An arginine on a loop marks this site on a clostridial GDSL-type esterase/lipase family protein. The rest is mostly helical, mixing serines, asparagines and leucines with charged side chains. The binder is a helical miniprotein of 65 residues. Every structure and binding verdict here comes from computation, not experiment.

Target: MNIVCIGDSLTKGYGVNPSKCWVSMLKDSLNMPMVNKGVIGDTSSGILSRFSRDVKKEETSKVIIMCGTNDALLNRNMKNVFKNINLMLSEATENGITPVILFPPKIVKDLAFERWDKKVDYDKSEELLNTLKSLLLDLSREKDIQFIDLSELMPAEPQYYSDGIHFNDLGNEFVFNILKDKLA

Starting binder: GVSEEELREAHVEALDRFEENDEAYSEIAEQFRSARENEAKARLYVRLARGEIDLEEFKRLIEAA

Predicted structure:
């Protein structure tokens, strides 16, 4: 009966009080059986490597997978990121667990340049995330997997982010409101 | 034996090392699930990550394990 959210800092709730993370809000406000398996800084390879441990729990019925932002920020090969996510989806379905792809939001590039890392090529990161999205959309249609696209549903505006990458309180609340309808 | 955390770390290290070799990356990514239940395969991941064996040795040995 558990819904496991596996991902990186965007899932973990970096930079906000735990009660303000969108995962916690779904759990506390809607009594959803959420389990947060976000790890700050993780890439798709890190998430893949712990997927079985963190997801194959007694009573786990659904897994929400959000990754790719750190891979894109690191200029990683999106074919490899796609492969890692596809392996996660296969493991979930083979174990009777319903996977959901939660595609990460856009990076607010000017804010990230100013507040996160001046050495990152954010135009390239955006291009990589768009490439990954196209691959995952095709896969989600082929495998009939729910795809929730925060890059389209979440405003790419500074008021929702602490540093252009990580959600602040308002951003987490916005994500919570999107997901309460999509995951019902 | 190889702990679950050692195996996880070795897998990430191996994937990162072969990031620019699509074929190697896919092979390393695909073999991981069986290594969680096979000590001999798990040790091969650790040796690969440490550079003690190369990819061709890894592929040969993991097929035999």

Residues discussed with numbers below 40 are the binder's, and higher ones are the target's. Each variant is made from, and compared with, the working design, the best so far.

## Variant 1

Binder E19 touches target R76 and hydrogen-bonds to N77 and N80, D22 bonds to N77, and F32 rests on S49. What do E19R, D22W and F32S do?

Prediction: Computed binding goes down sharply, and the model finds no reliable pose. Arginine beside R76 may be repelled. The start remains the working design.

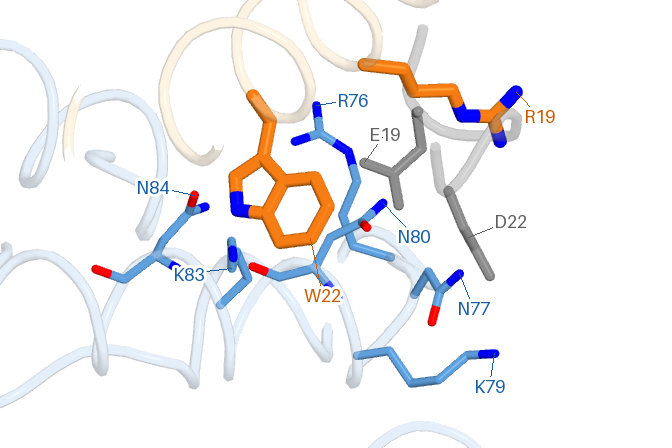
E19R and D22W on the earlier pose near R76, N77 and N80, with old side chains gray, new ones orange and target residues blue. In every panel, a dashed line is a polar contact in that particular model; the text follows the consensus of the predictions, so the two can differ.

## Variant 2

Y25 lies against N80 and hydrogen-bonds to N84, E30 pairs with K83 and touches L87, and R36 meets S52. How do Y25S, E30G and R36K fare?

Prediction: They badly underperform in silico, leaving placement uncertain. Serine and glycine probably give up too much contact, and glycine can loosen a helix.

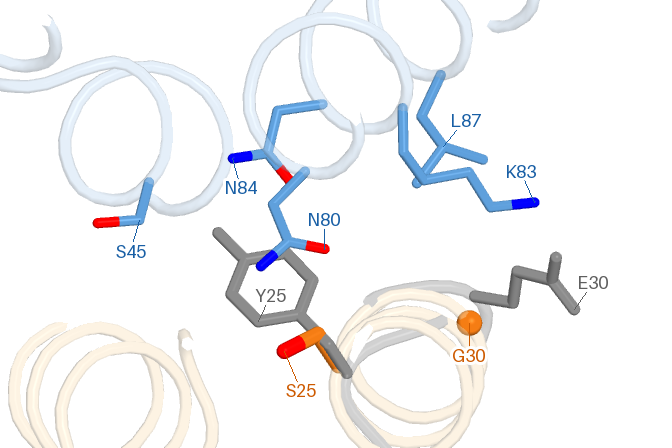
Y25S and E30G on the earlier pose, near N80, K83 and N84.

## Variant 3

L15 touches S45, D16 forms a salt bridge with R76, and Y25 bonds to N84. What follows from L15M, D16L and Y25F?

Prediction: A much weaker binder is expected, with no dependable pose. Losing the carboxylate and hydroxyl that serve R76 and N84 may be why.

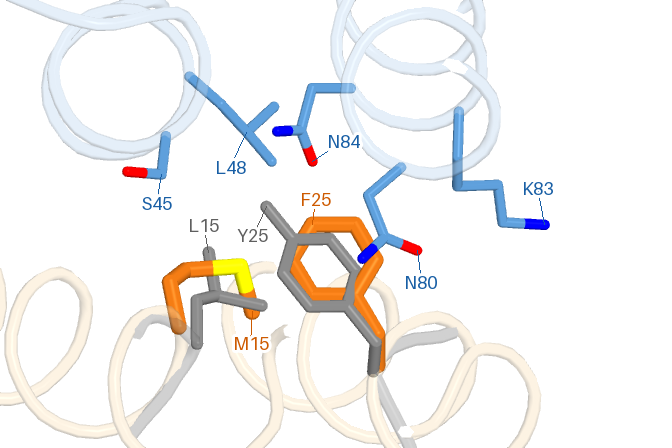
Y25F and L15M on the earlier pose, near S45, N80 and N84.

## Variant 4

R8 touches S49 and R50 near the like-charged R53, E19 grips N77 and N80, and R36 meets S52. What about R8K, E19F and R36F?

Prediction: The predicted effect is strongly negative, and the geometry is unresolved. Phenylalanine cannot make glutamate's side-chain hydrogen bonds, a plausible cost.

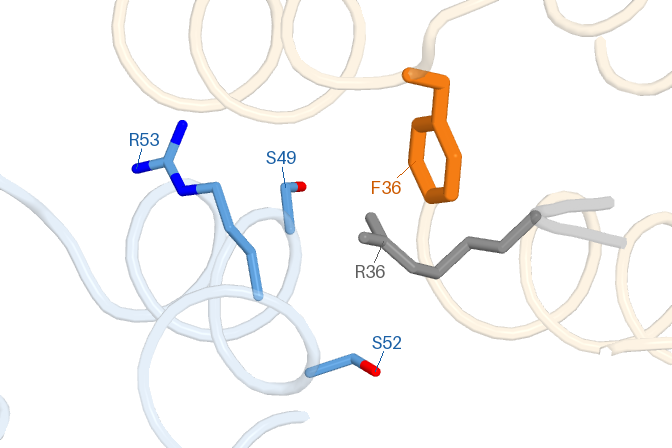
R36F on the earlier pose, near S49, S52 and R53.

## Variant 5

L15 contacts S45, E30 pairs with K83, and R33 touches E91 and pairs with E94. How does the model treat L15S, E30Q and R33A?

Prediction: It finds binding far less likely and settles on no pose. Removing the charges behind both salt bridges could explain this.

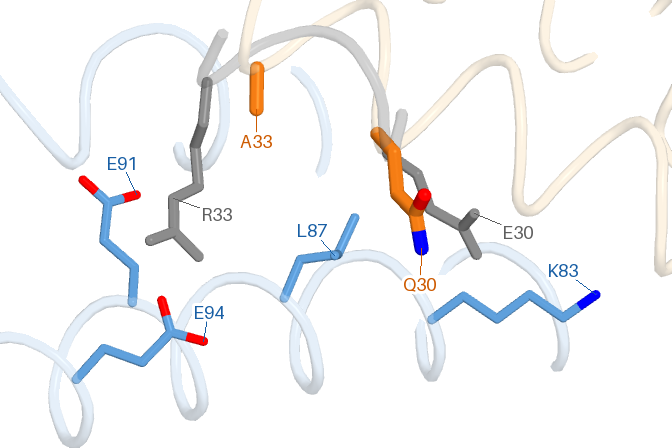
R33A and E30Q near K83, E91 and E94.

## Variant 6

R8 sits near R53, E19 meets R76, N77 and N80, and Q31 has no lasting target contact. What comes of R8E, E19D and Q31S?

Prediction: Computed binding goes up greatly, and this becomes the working design. E8 forms a salt bridge with R53 while still touching S49 and R50. The shorter D19 leaves R76 but settles against N77, hydrogen-bonding to it and N80. S31 makes no steady contact. Turning repulsion into attraction at R53 is a likely reason, though no replacement is tested alone.

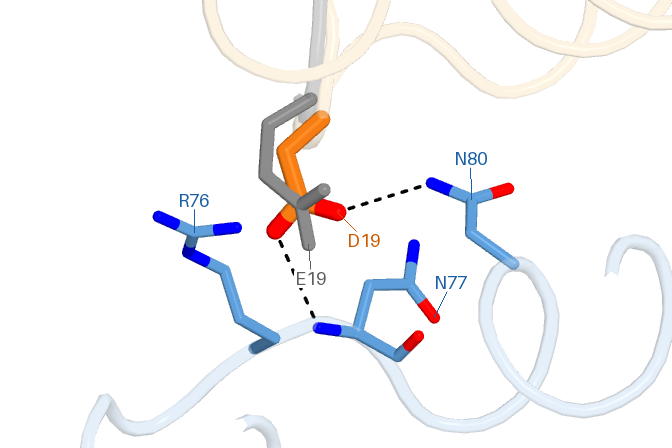
E19D beside R76, N77 and N80.

## Variant 7

E4 grazes R53, E8 pairs with it, and Y25 bonds to N84. Where do E4M, E8N and Y25L lead?

Prediction: The variant underperforms heavily in silico and cannot be placed reliably. It may suffer from having no acid left facing R53, or from losing the tyrosine.

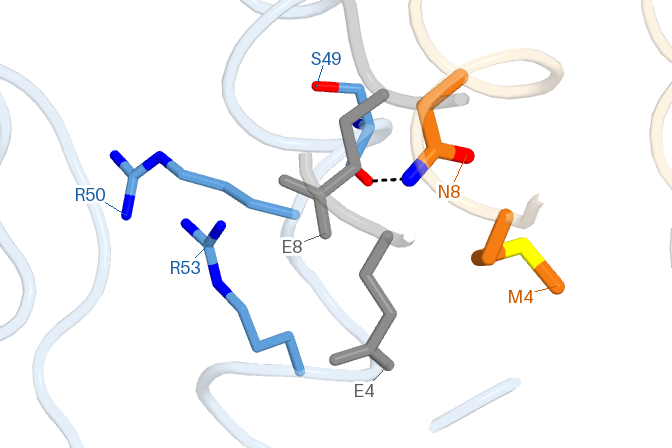
E8N and E4M near S49, R50 and R53.

## Variant 8

E4 only brushes R53, H11 touches L48 and hydrogen-bonds to S49, and D22 bonds to N77. What happens with E4R, H11L and D22E?

Prediction: A stronger binder is expected, and all three replacements enter the working design. The longer E22 keeps the N77 bond and now lies against N77 and K79. L11 retains contact with L48 and S49 without the hydrogen bond. Better packing may outweigh R4's like charge near R53 and the loss of a bond from D19's backbone to N77.

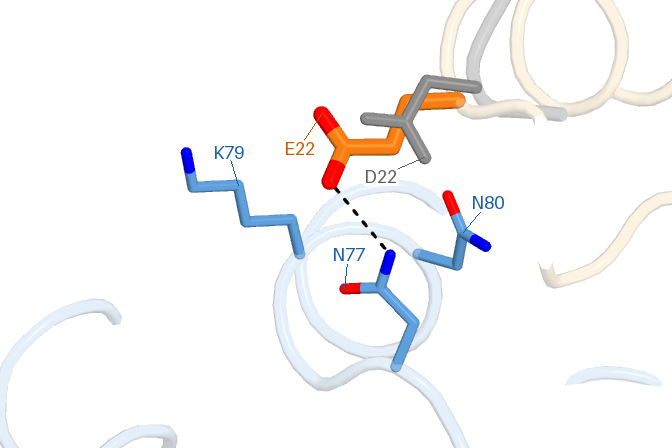
D22E beside N77, K79 and N80.

## Variant 9

E8 pairs with R53, D16 with R76, and R33 with E94. What is the effect of E8D, D16Y and R33T?

Prediction: Binding is much less likely, by the model, and no clear pose emerges. Tyrosine and threonine cannot form salt bridges, and aspartate may fall short of R53.

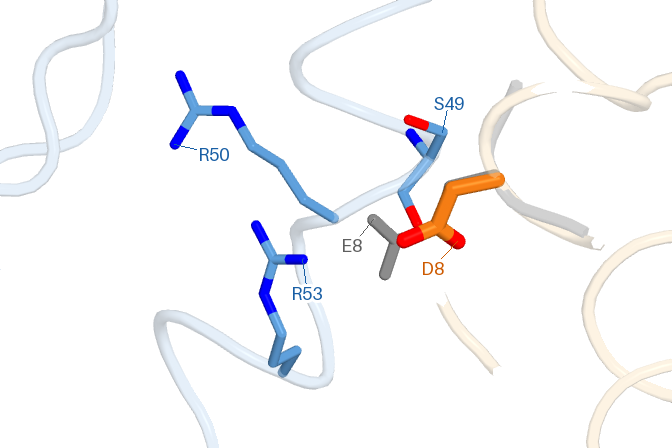
E8D near S49, R50 and R53.

## Variant 10

E8 pairs with R53, E22 meets N77 and K79, and Y25 covers N80 and N84. How do E8N, E22Y and Y25Q compare?

Prediction: Computed binding drops steeply, with the arrangement left uncertain. Removing acids from this positively charged surface probably contributes.

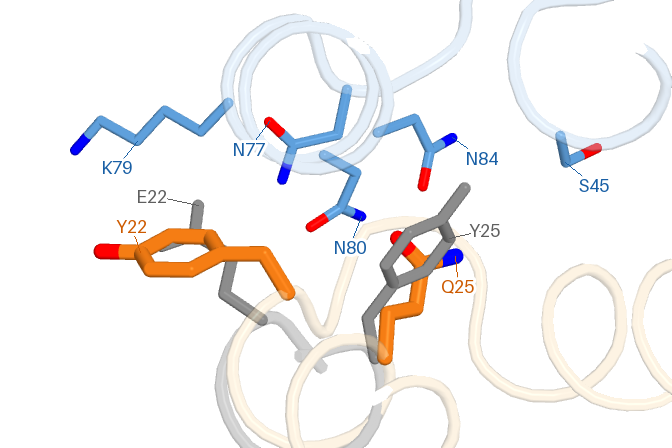
E22Y and Y25Q on the earlier pose, near N77, K79 and N84.

## Variant 11

F18 skims N80, E30 pairs with K83, and F32 touches S49. What do F18E, E30D and F32L bring?

Prediction: They bring a large negative predicted effect and no trustworthy pose. The old contacts are too modest to explain it well. The phenylalanines may also support the binder's fold.

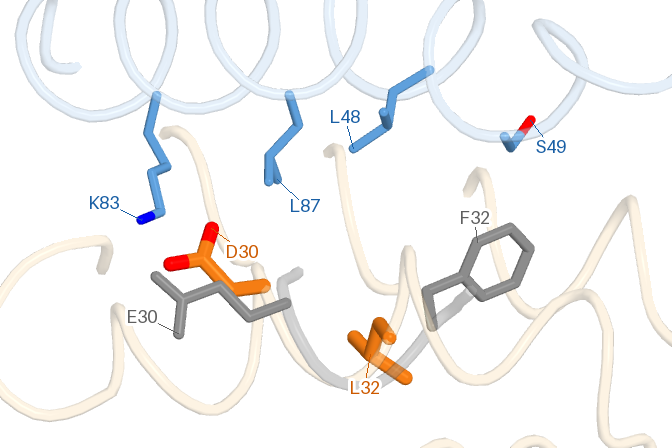
E30D and F32L on the earlier pose, near S49, K83 and L87.

## Variant 12

D19 now touches R76 again and bonds to N77 and N80, E22 bonds to N77, and E30 pairs with K83. What about D19T, E22F and E30A?

Prediction: This is expected to be a far weaker binder. T19 keeps only its backbone bond to N80, F22 lies on K79 and K83, and A30 loses contact. Elsewhere, L15 leaves S45 and R36 loses a salt bridge with E91. The ring's packing apparently cannot make up for the missing polar bonds.

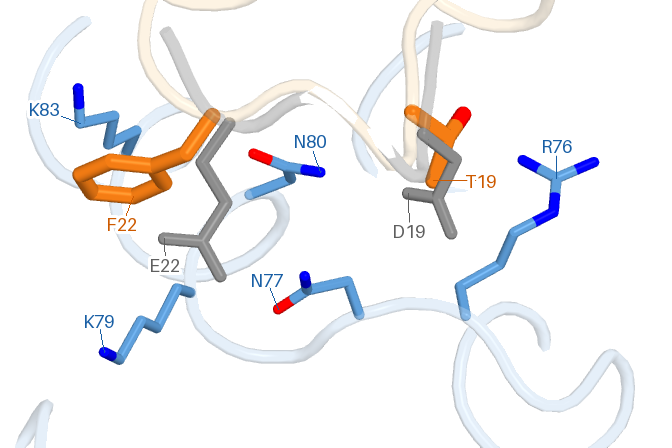
D19T and E22F near N77, K79, N80 and K83.

## Variant 13

Y25 covers N80 and N84, F32 touches S49, and R33 pairs with E94. How do Y25N, F32Y and R33V perform?

Prediction: They underperform by a wide margin in silico, with no credible pose. Shorter side chains at 25 and 33 may miss their partners.

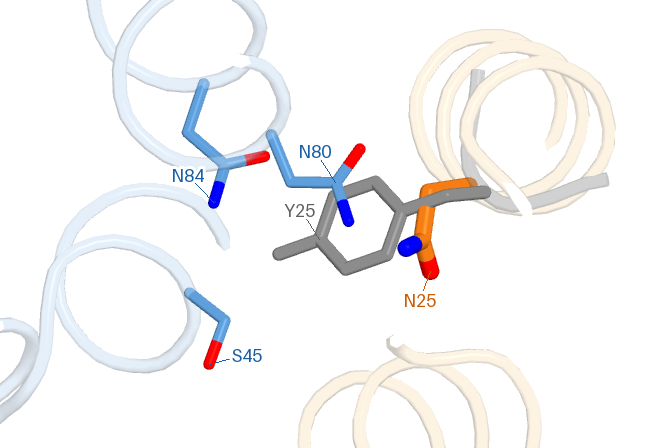
Y25N on the earlier pose, near N80 and N84.

## Variant 14

E8 pairs with R53, D19 bonds to N77 and N80, and S26 hydrogen-bonds to K83. What follows from E8T, D19S and S26D?

Prediction: Computed binding falls a long way. T8 touches only S49, S19 keeps just the backbone bond to N80, and D26 meets K83 without bonding. E22 also leaves N77, and L15 leaves S45. Losing hold of both R53 and the target loop seems the likely cause.

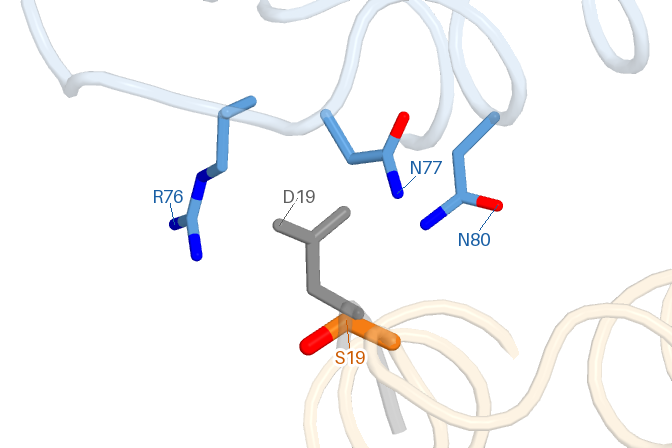
D19S beside R76, N77 and N80.

## Variant 15

Y25 bonds to N84, R33 pairs with E94, and E39 makes no steady contact. What do Y25N, R33M and E39P do?

Prediction: The predicted effect is negative. N25 touches N80 and bonds to K83 instead of N84, M33 retains only E91, and P39 remains off the interface. K83 loses its bonds to S26 and E30. New packing on S45, K83 and L87 may soften these losses.

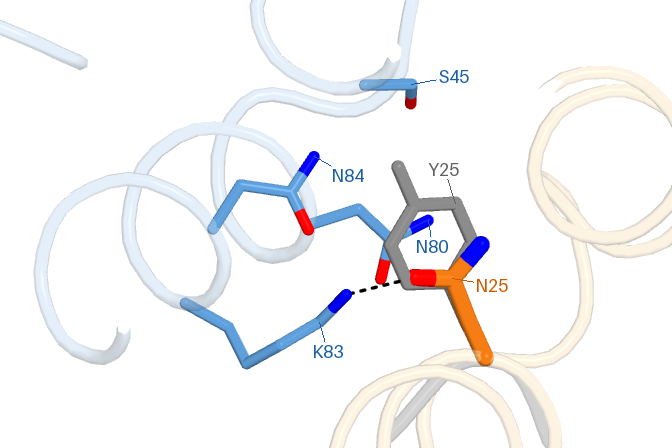
Y25N near N80, K83 and N84.

## Variant 16

R4 lies near R53, L11 touches L48 and S49, and Y25 bonds to N84. What results from R4E, L11F and Y25N?

Prediction: The model rates binding far less likely and offers no firm pose. Since Y25N also appears in the milder decline of variant 15, crowding by F11 may add to the cost.

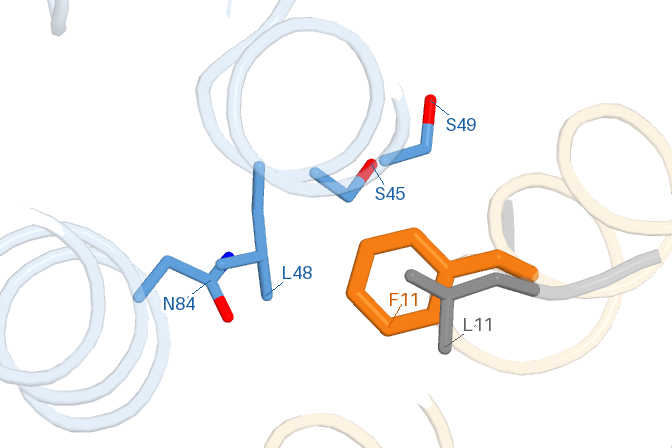
L11F on the earlier pose, near S45, L48 and S49.

## Variant 17

V12 grazes S45, G46 and S49, D19 bonds to N77 and N80, and R33 pairs with E94. How do V12T, D19N and R33T fare?

Prediction: A much weaker binder is expected. T12 gains hydrogen bonds to S49, but L11 leaves L48 and T33 loses contact. N19 keeps only R76 and its backbone bond to N80. Its size resembles aspartate's, so charge may matter here.

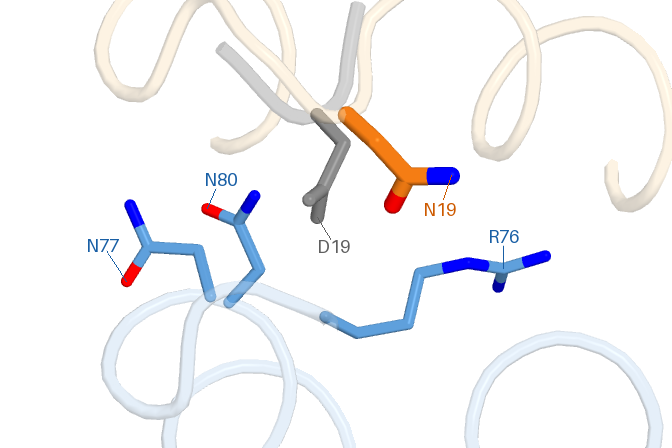
D19N beside R76, N77 and N80.

## Variant 18

L15 touches S45, while D19 and E22 both bond to N77. What comes of L15I, D19N and E22D?

Prediction: Despite their conservative chemistry, computed binding goes down sharply and the pose is uncertain. A neutral residue at 19 and a shorter one at 22 may weaken the hold on the loop.

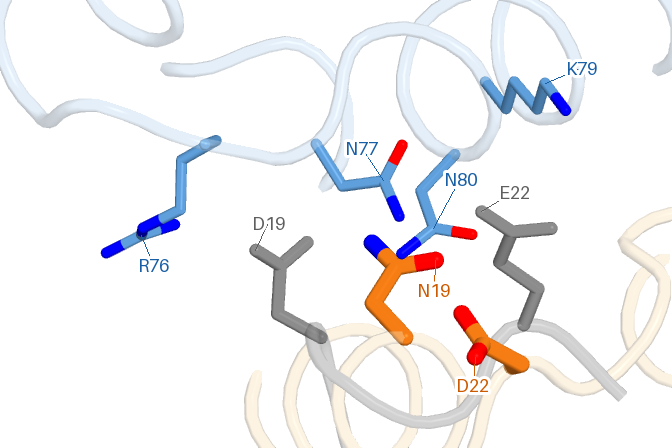
D19N and E22D on the earlier pose, near N77, K79 and N80.

## What does this target want?

Variant 8 is the best overall. It carries E4R, R8E, H11L, E19D, D22E and Q31S, far outperforms the start in silico, and has a confidently modelled interface.

Final binder: GVSREELEEALVEALDRFDENEEAYSEIAESFRSARENEAKARLYVRLARGEIDLEEFKRLIEAA

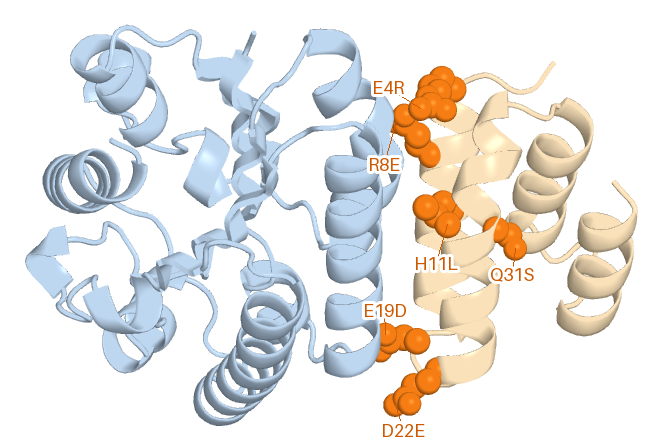
The final complex, with the target pale blue, the binder pale orange and side chains changed from the start as orange spheres.

Replacements always came in groups, so each position's preference is an inference. The predictions favor acids facing the target's basic patches: glutamate at binder position 8 for R53, aspartate at 16 for R76, and glutamate at 30 for K83. Around the target loop, they favor aspartate at 19 to hydrogen-bond with N77 and N80, and glutamate at 22 to reach N77 and K79.

They also favor keeping tyrosine at 25 against N80 and N84, serine at 26 for K83, and arginines at 33 and 36 for the acidic E94 and E91. Leucines at 11 and 15 and phenylalanine at 32 provide nonpolar packing along S45, L48 and S49.

The predictions argue against a positive charge at 8, a neutral or basic residue at 19, an aromatic ring at 22, and giving up Y25 or the salt bridges for extra packing.